The target is a bacterial polymerase nucleotidyl transferase domain-containing protein.

Target sequence: MIMLIEKNKTHLEELCKKYHVQKLELFGSAVTNNFDPANSDLDFLVQFQPLNQGELFAFYFDFLNDLRSLFGLKIDLITLESVNNPHLKIAIAPQRKTLYAA

Starting minibinder: MKPENRATLVIALRFIRQQPGELSEESVAEIYKLIERRSPSVADELSEEEVKAFVRFISSGRFDELVEEHPELNSDEALLERVLEIVRNN

A model of the two together, with the target as the first chain:
Amino acid sequence: MIMLIEKNKTHLEELCKKYHVQKLELFGSAVTNNFDPANSDLDFLVQFQPLNQGELFAFYFDFLNDLRSLFGLKIDLITLESVNNPHLKIAIAPQRKTLYAA
Amino acid sequence: MKPENRATLVIALRFIRQQPGELSEESVAEIYKLIERRSPSVADELSEEEVKAFVRFISSGRFDELVEEHPELNSDEALLERVLEIVRNN
Repeated sequence: MIMLIEKNKTHLEELCKKYHVQKLELFGSAVTNNFDPANSDLDFLVQFQPLNQGELFAFYFDFLNDLRSLFGLKIDLITLESVNNPHLKIAIAPQRKTLYAA
Repeated sequence: MKPENRATLVIALRFIRQQPGELSEESVAEIYKLIERRSPSVADELSEEEVKAFVRFISSGRFDELVEEHPELNSDEALLERVLEIVRNN
């Protein structure tokens, strides 16, 4: 799994710059080596630079679609804000790997 | 529903679920405008009022209740279908 990320590292960094990503982390099965490419999502935790609500949705939407195109896999894209949302029960694994930091 | 429209609405659902608190009407309008721009064919299947109602419902406590009351709706696609049913019947 890490090899797929490393092969696409330059393009991934270009996408992060394009969409004003402050930090992007990989977590879930891709980090723990339990990844099944046929059935598993790539799980990303993203923090965008400060954006208004309309900009945030547009960048989230376009970044998610560009990640799907880059990796050809199901992508689960989680914003940092959602980690603090009590109505959304997201289990963020303690194992995370930073892929990009602005 | 056309697969491209479904895909767009699933992305919107995922985004809205992640936001803290209810969306302002300004934010609802901005999300609607993005949906319209990214998937204009949504207008063939849902009115502007229906798309905005979809956005409001996902951001509301009624969506949280739906998720809690219906654990069998265990995918974003299943949740989307149920919310669209609710929105279209109102």

Every structure and binding outcome here comes from computation, with nothing measured in the lab.

What happens if the binder's glutamate 30 is changed to tyrosine? Glu30, in the second helix, rests against the target's Gly54 and hydrogen-bonds to its backbone.

Result: The variant is predicted to bind worse than the starting design, which remains the reference. Tyr30 still touches Gly54 but loses the hydrogen bond, a likely cause. Nearby, the binder's Ser27 replaces Gln19 in bonding to the target's Gln53.

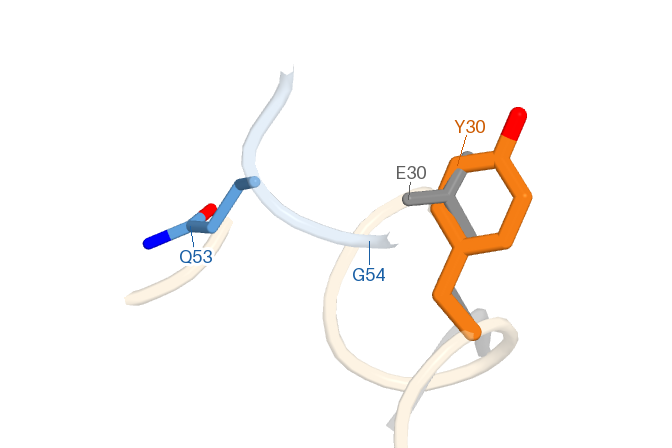
Glutamate 30 to tyrosine beside Gln53 and Gly54, with the old side chain gray, the new one orange and target residues blue. Throughout, dashed lines are the polar contacts of just the one model drawn; some don't hold up in repeat predictions, and the text doesn't count them.

What about phenylalanine 15 to tryptophan with arginine 38 to glutamine? Phe15, in the first helix, sits against the target's Leu56, Phe57 and Tyr60. Arg38, in the second, lies on its Phe61 and forms a salt bridge with Asp62.

Result: The pair is predicted to be very harmful. Both new residues keep their packing partners, but neutral Gln38 cannot form the salt bridge. That loss or tryptophan's bulk could be responsible.

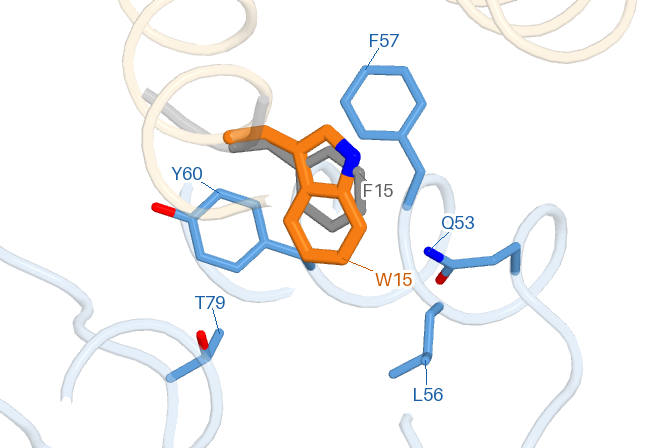
Phenylalanine 15 to tryptophan, with the target's Leu56, Phe57 and Tyr60.

How does isoleucine 35 to tryptophan fare? Ile35, in the second helix, only grazes the target's Phe57.

Result: This variant is a much poorer predicted binder. Trp35 finds no stable contact with the target, and Ser27 again takes over Gln19's bond to Gln53. These contacts don't explain so large a drop.

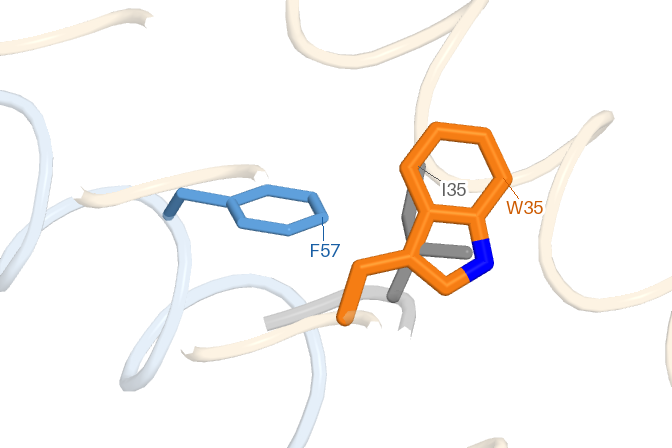
Isoleucine 35 to tryptophan, near the target's Phe57.

What follows from isoleucine 11 to phenylalanine plus alanine 12 to valine? In the first helix, Ile11 nestles among the target's Tyr60, Phe61 and Leu64, while Ala12 meets Phe57.

Result: The variant is expected to be a far weaker binder, with no reliable placement on the target. Both residues grow, so crowding is plausible, though neither can be singled out.

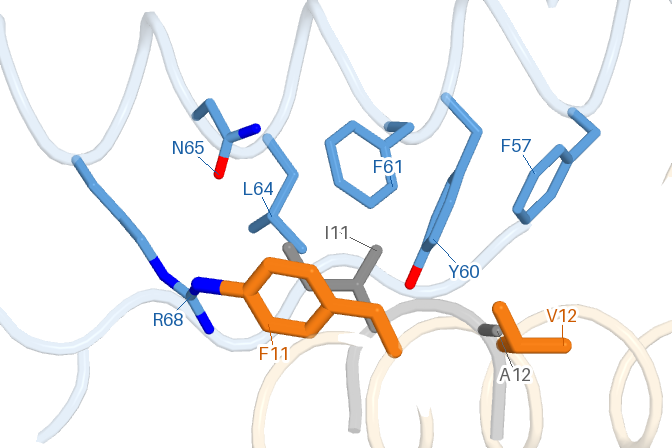
Isoleucine 11 to phenylalanine and alanine 12 to valine, with the target's Phe57, Tyr60, Phe61 and Leu64.

And isoleucine 11 to tyrosine with alanine 12 to tyrosine, facing that same hydrophobic patch?

Result: This pair is also predicted to bind far worse, and the complex is again uncertain. The helix may lie too close to the target to admit added rings.

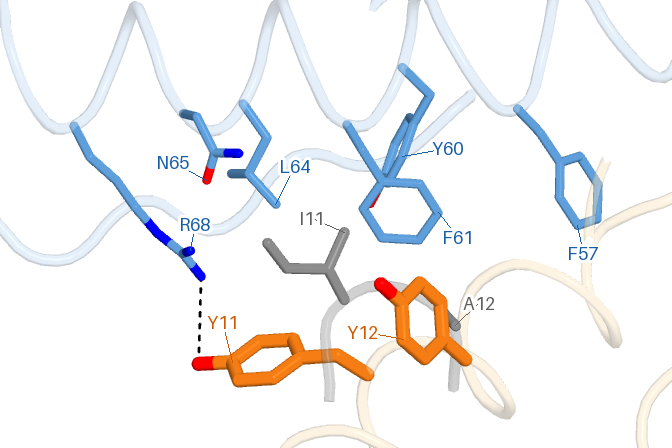
Isoleucine 11 to tyrosine and alanine 12 to tyrosine, with the target's Phe57, Tyr60, Phe61 and Leu64.

What do arginine 14 to valine and arginine 38 to isoleucine do together? Arg14, in the first helix, is near the target's like-charged Arg68, and Arg38 pairs with Asp62.

Result: They are predicted to be very harmful, leaving no dependable binding arrangement. Any relief from repulsion may be outweighed by losing the salt bridge, or by adding beta-branched residues, which suit helices less well.

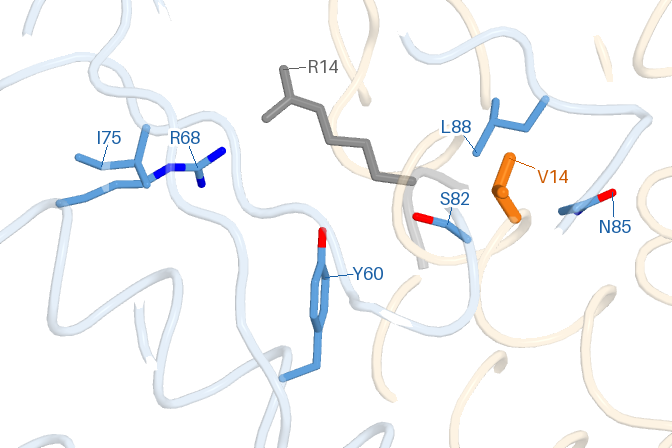
Arginine 14 to valine, overlaid on the earlier design's pose, with the target's Tyr60, Arg68 and Ile75.

How about phenylalanine 15 to tyrosine with aspartate 64 to tyrosine? Phe15 contacts the target's Leu56, Phe57 and Tyr60, and Asp64, in the fifth helix, touches its His87.

Result: The variant is predicted to bind better and becomes the reference. Both residues keep their packing and add a hydrogen bond, Tyr15 to the target's Gln53 and Tyr64 to its Asn85. Tyrosine's ring and hydroxyl seem suited to spots where nonpolar and polar surfaces meet, though either substitution could supply the gain.

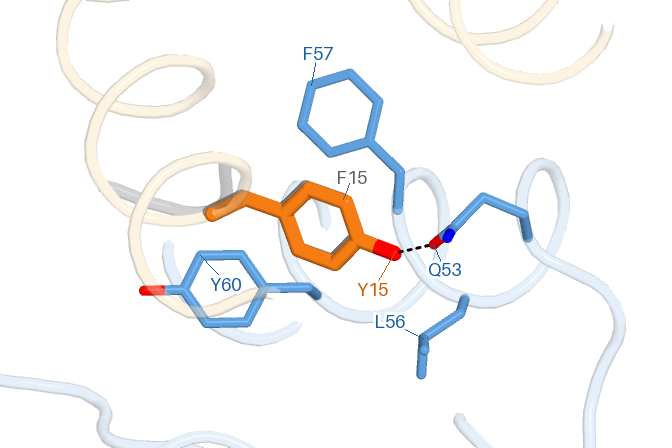
Phenylalanine 15 to tyrosine, with the target's Gln53, Leu56, Phe57 and Tyr60.

What comes of glutamate 30 to glutamine plus tyrosine 64 to tryptophan? Glu30 bonds to the target's Gly54 backbone, while Tyr64 engages its Asn85 and His87.

Result: The pair is predicted to be helpful, and both carry forward. Gln30 preserves the backbone bond. Trp64 gives up the Asn85 bond but covers Leu88 as well as His87, and the binder's Ile35 settles against Phe57. Broader hydrophobic contact may help, although the two substitutions' effects cannot be separated.

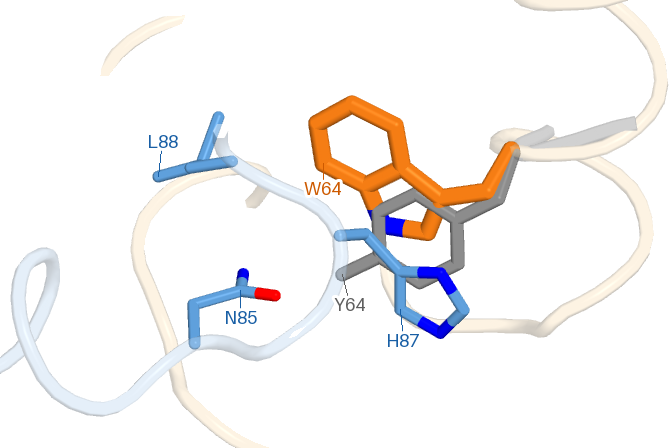
Tyrosine 64 to tryptophan, with the target's Asn85, His87 and Leu88.

What if glutamine 18 to tyrosine accompanies proline 20 to asparagine? Gln18, late in the first helix, hydrogen-bonds to the target's Tyr60 and Thr79 and to the backbone of Leu77 and Thr79. Pro20, in the following loop, leans on Asn84.

Result: The variant is expected to be a much weaker binder. Tyr18 trades that network for a bond to the target's Asp76, Asn20 makes only glancing contact, and Gln19 releases Gln53. The lost network is a likely culprit, but removing proline may also loosen the loop.

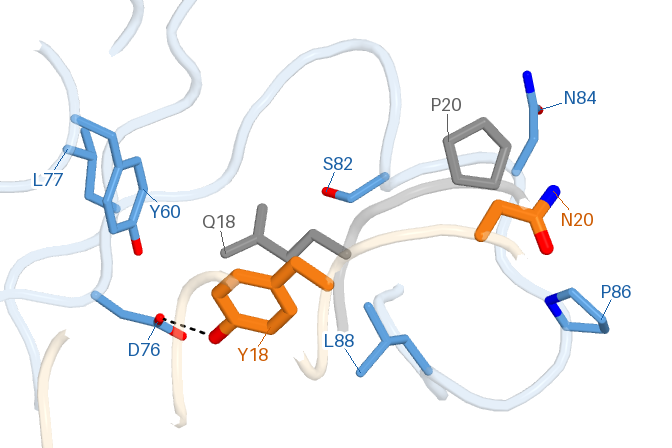
Glutamine 18 to tyrosine and proline 20 to asparagine, with the target's Tyr60, Asp76, Leu77 and Asn84.

Where do alanine 12 to arginine and arginine 38 to lysine lead? Ala12 abuts the target's Phe57, and Arg38 contacts its Phe61 and Asp62.

Result: This is a far poorer predicted binder, with no trustworthy position on the target. A long, charged residue may not fit at 12, and lysine, though positive, may not reproduce arginine's reach and flat shape.

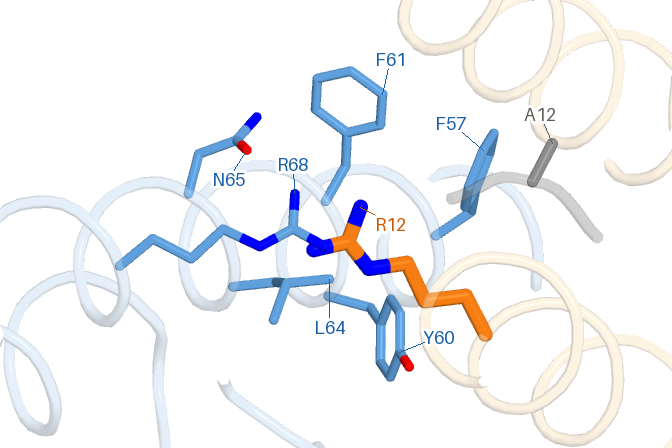
Alanine 12 to arginine, overlaid on the earlier design's pose, with the target's Phe57, Tyr60 and Phe61.

What is the effect of leucine 34 to glutamate? Leu34, in the second helix, lies against the target's Phe57 and Ala58.

Result: The substitution is predicted to be helpful and joins the reference. Glu34 keeps both contacts and adds Gly54. Along the same helix, Gln30, Ile31 and Arg38 now reach the target's Asn52, Gln53 and Ala58, respectively. No salt bridge to the target appears, so the gain may reflect a better-seated helix.

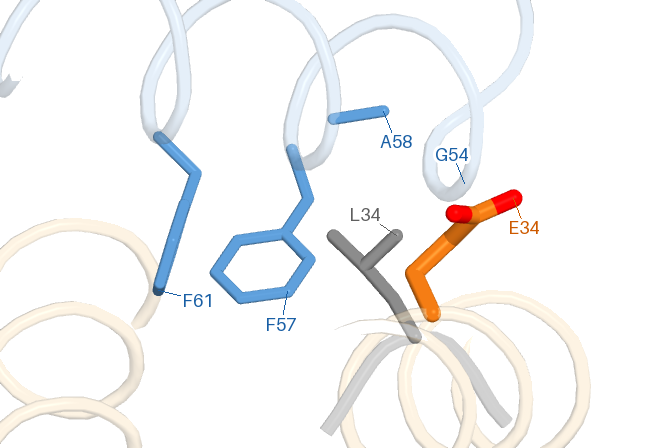
Leucine 34 to glutamate, with the target's Gly54, Phe57 and Ala58.

How do threonine 8 to arginine and isoleucine 31 to threonine compare? Thr8, in the first helix, touches the target's Phe61, and Ile31 spans its Gln53 and Phe57.

Result: The variant is predicted to bind much worse. Arg8 retains Phe61, but Thr31 loses Gln53, and the binder's Gln18, Gln30 and Glu34 also shed contacts. Smaller, more polar threonine may support the second helix poorly, though Arg8 could contribute.

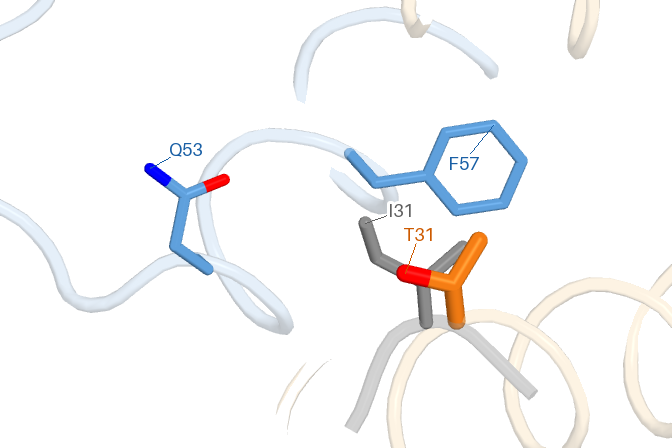
Isoleucine 31 to threonine, with the target's Gln53 and Phe57.

What about glutamine 18 to asparagine alone? This shortens the side chain that bonds to the target's Tyr60, Leu77 and Thr79.

Result: The change is predicted to be harmful. Asn18 merely brushes its neighbors and makes none of those bonds, suggesting that the amide needs glutamine's reach.

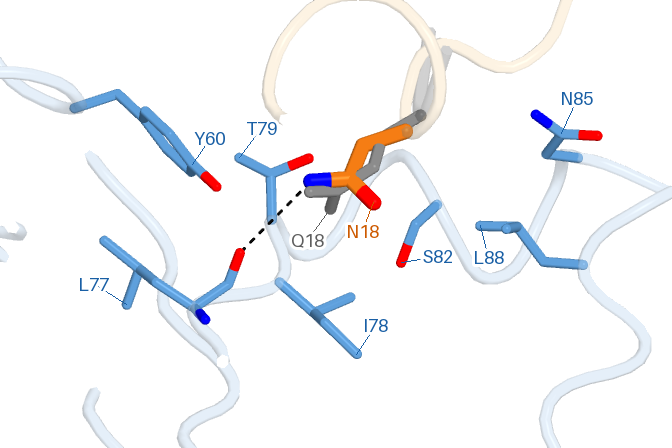
Glutamine 18 to asparagine, with the target's Tyr60, Leu77 and Thr79.

What happens when glutamine 19 to aspartate joins isoleucine 31 to threonine? Gln19, in the loop, bonds to the target's Gln53 and, through its own backbone, to Asn85. Ile31 touches Gln53 and Phe57.

Result: The variant is expected to be a far weaker binder. Asp19 loses both bonds, and Thr31 again misses Gln53. Both variants containing Thr31 fare badly, which casts suspicion on it without isolating it.

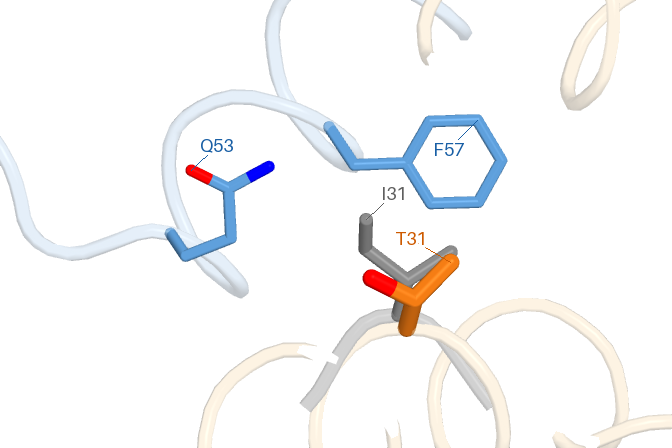
Isoleucine 31 to threonine in this variant, with the target's Gln53 and Phe57.

How does arginine 14 to glycine play out? In the reference, Arg14 remains near the target's Arg68, but also bonds to the Ile75 backbone and forms a salt bridge with Asp76.

Result: The substitution is predicted to be harmless, with essentially no change, and the reference stays. Gly14 only skims the target's Tyr60. The lost attraction and the relieved repulsion may roughly cancel.

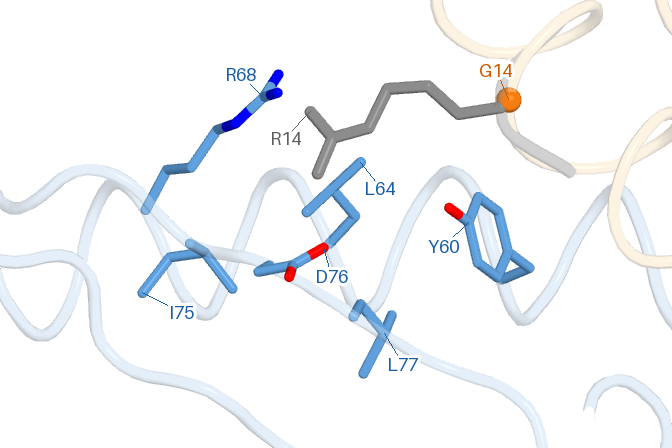
Arginine 14 to glycine, with the target's Tyr60, Arg68, Ile75 and Asp76.

And tyrosine 15 to glycine? Tyr15 bonds to the target's Gln53 and rests on Leu56, Phe57 and Tyr60.

Result: The variant is predicted to bind worse. Gly15 hardly reaches the target, and the binder's Ile11, Arg17 and Gln18 lose interactions too. Neighbors make some new contacts, but apparently cannot replace the ring.

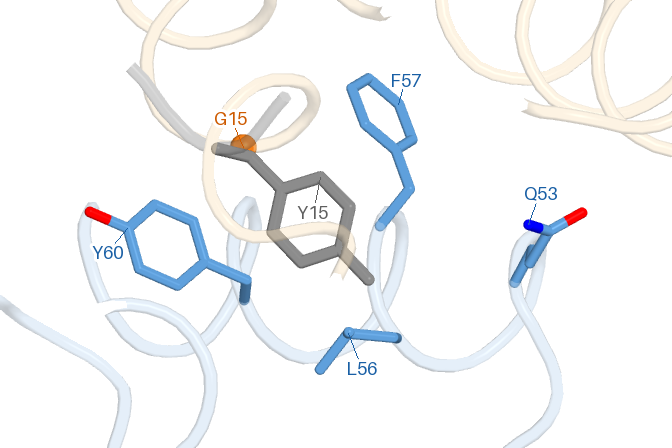
Tyrosine 15 to glycine, with the target's Gln53, Leu56, Phe57 and Tyr60.

The best design carries Tyr15, Gln30, Glu34 and Trp64. It has a confidently modelled interface and is predicted to bind far better than the start.

Final sequence: MKPENRATLVIALRYIRQQPGELSEESVAQIYKEIERRSPSVADELSEEEVKAFVRFISSGRFWELVEEHPELNSDEALLERVLEIVRNN

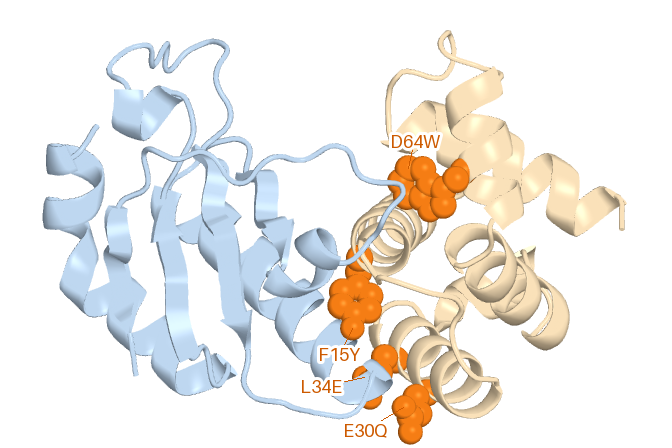
The final complex, with the target pale blue, the binder pale orange and side chains that differ from the start as orange spheres.

The predictions favor a binder that closely covers the target's Phe57, Tyr60 and Phe61, using Ile11, a small Ala12, an aromatic Tyr15, and Ile31 and Ile35. Around that patch, they favor Gln18 for reaching Tyr60, Leu77 and Thr79, Gln19 for Gln53 and Asn85, and Arg38 for Asp62. Gln30 at the Gly54 backbone, Glu34 beside it and a large ring at 64 over His87 and Leu88 complete the preferred surface, while Arg14 appears dispensable.

They disfavor tyrosine at 30, tryptophan at 35, a shorter amide at 18 and removal of the ring at 15. Added bulk at 11 and 12, threonine at 31 and replacements for Arg38 also look best avoided, although that evidence comes only from paired substitutions.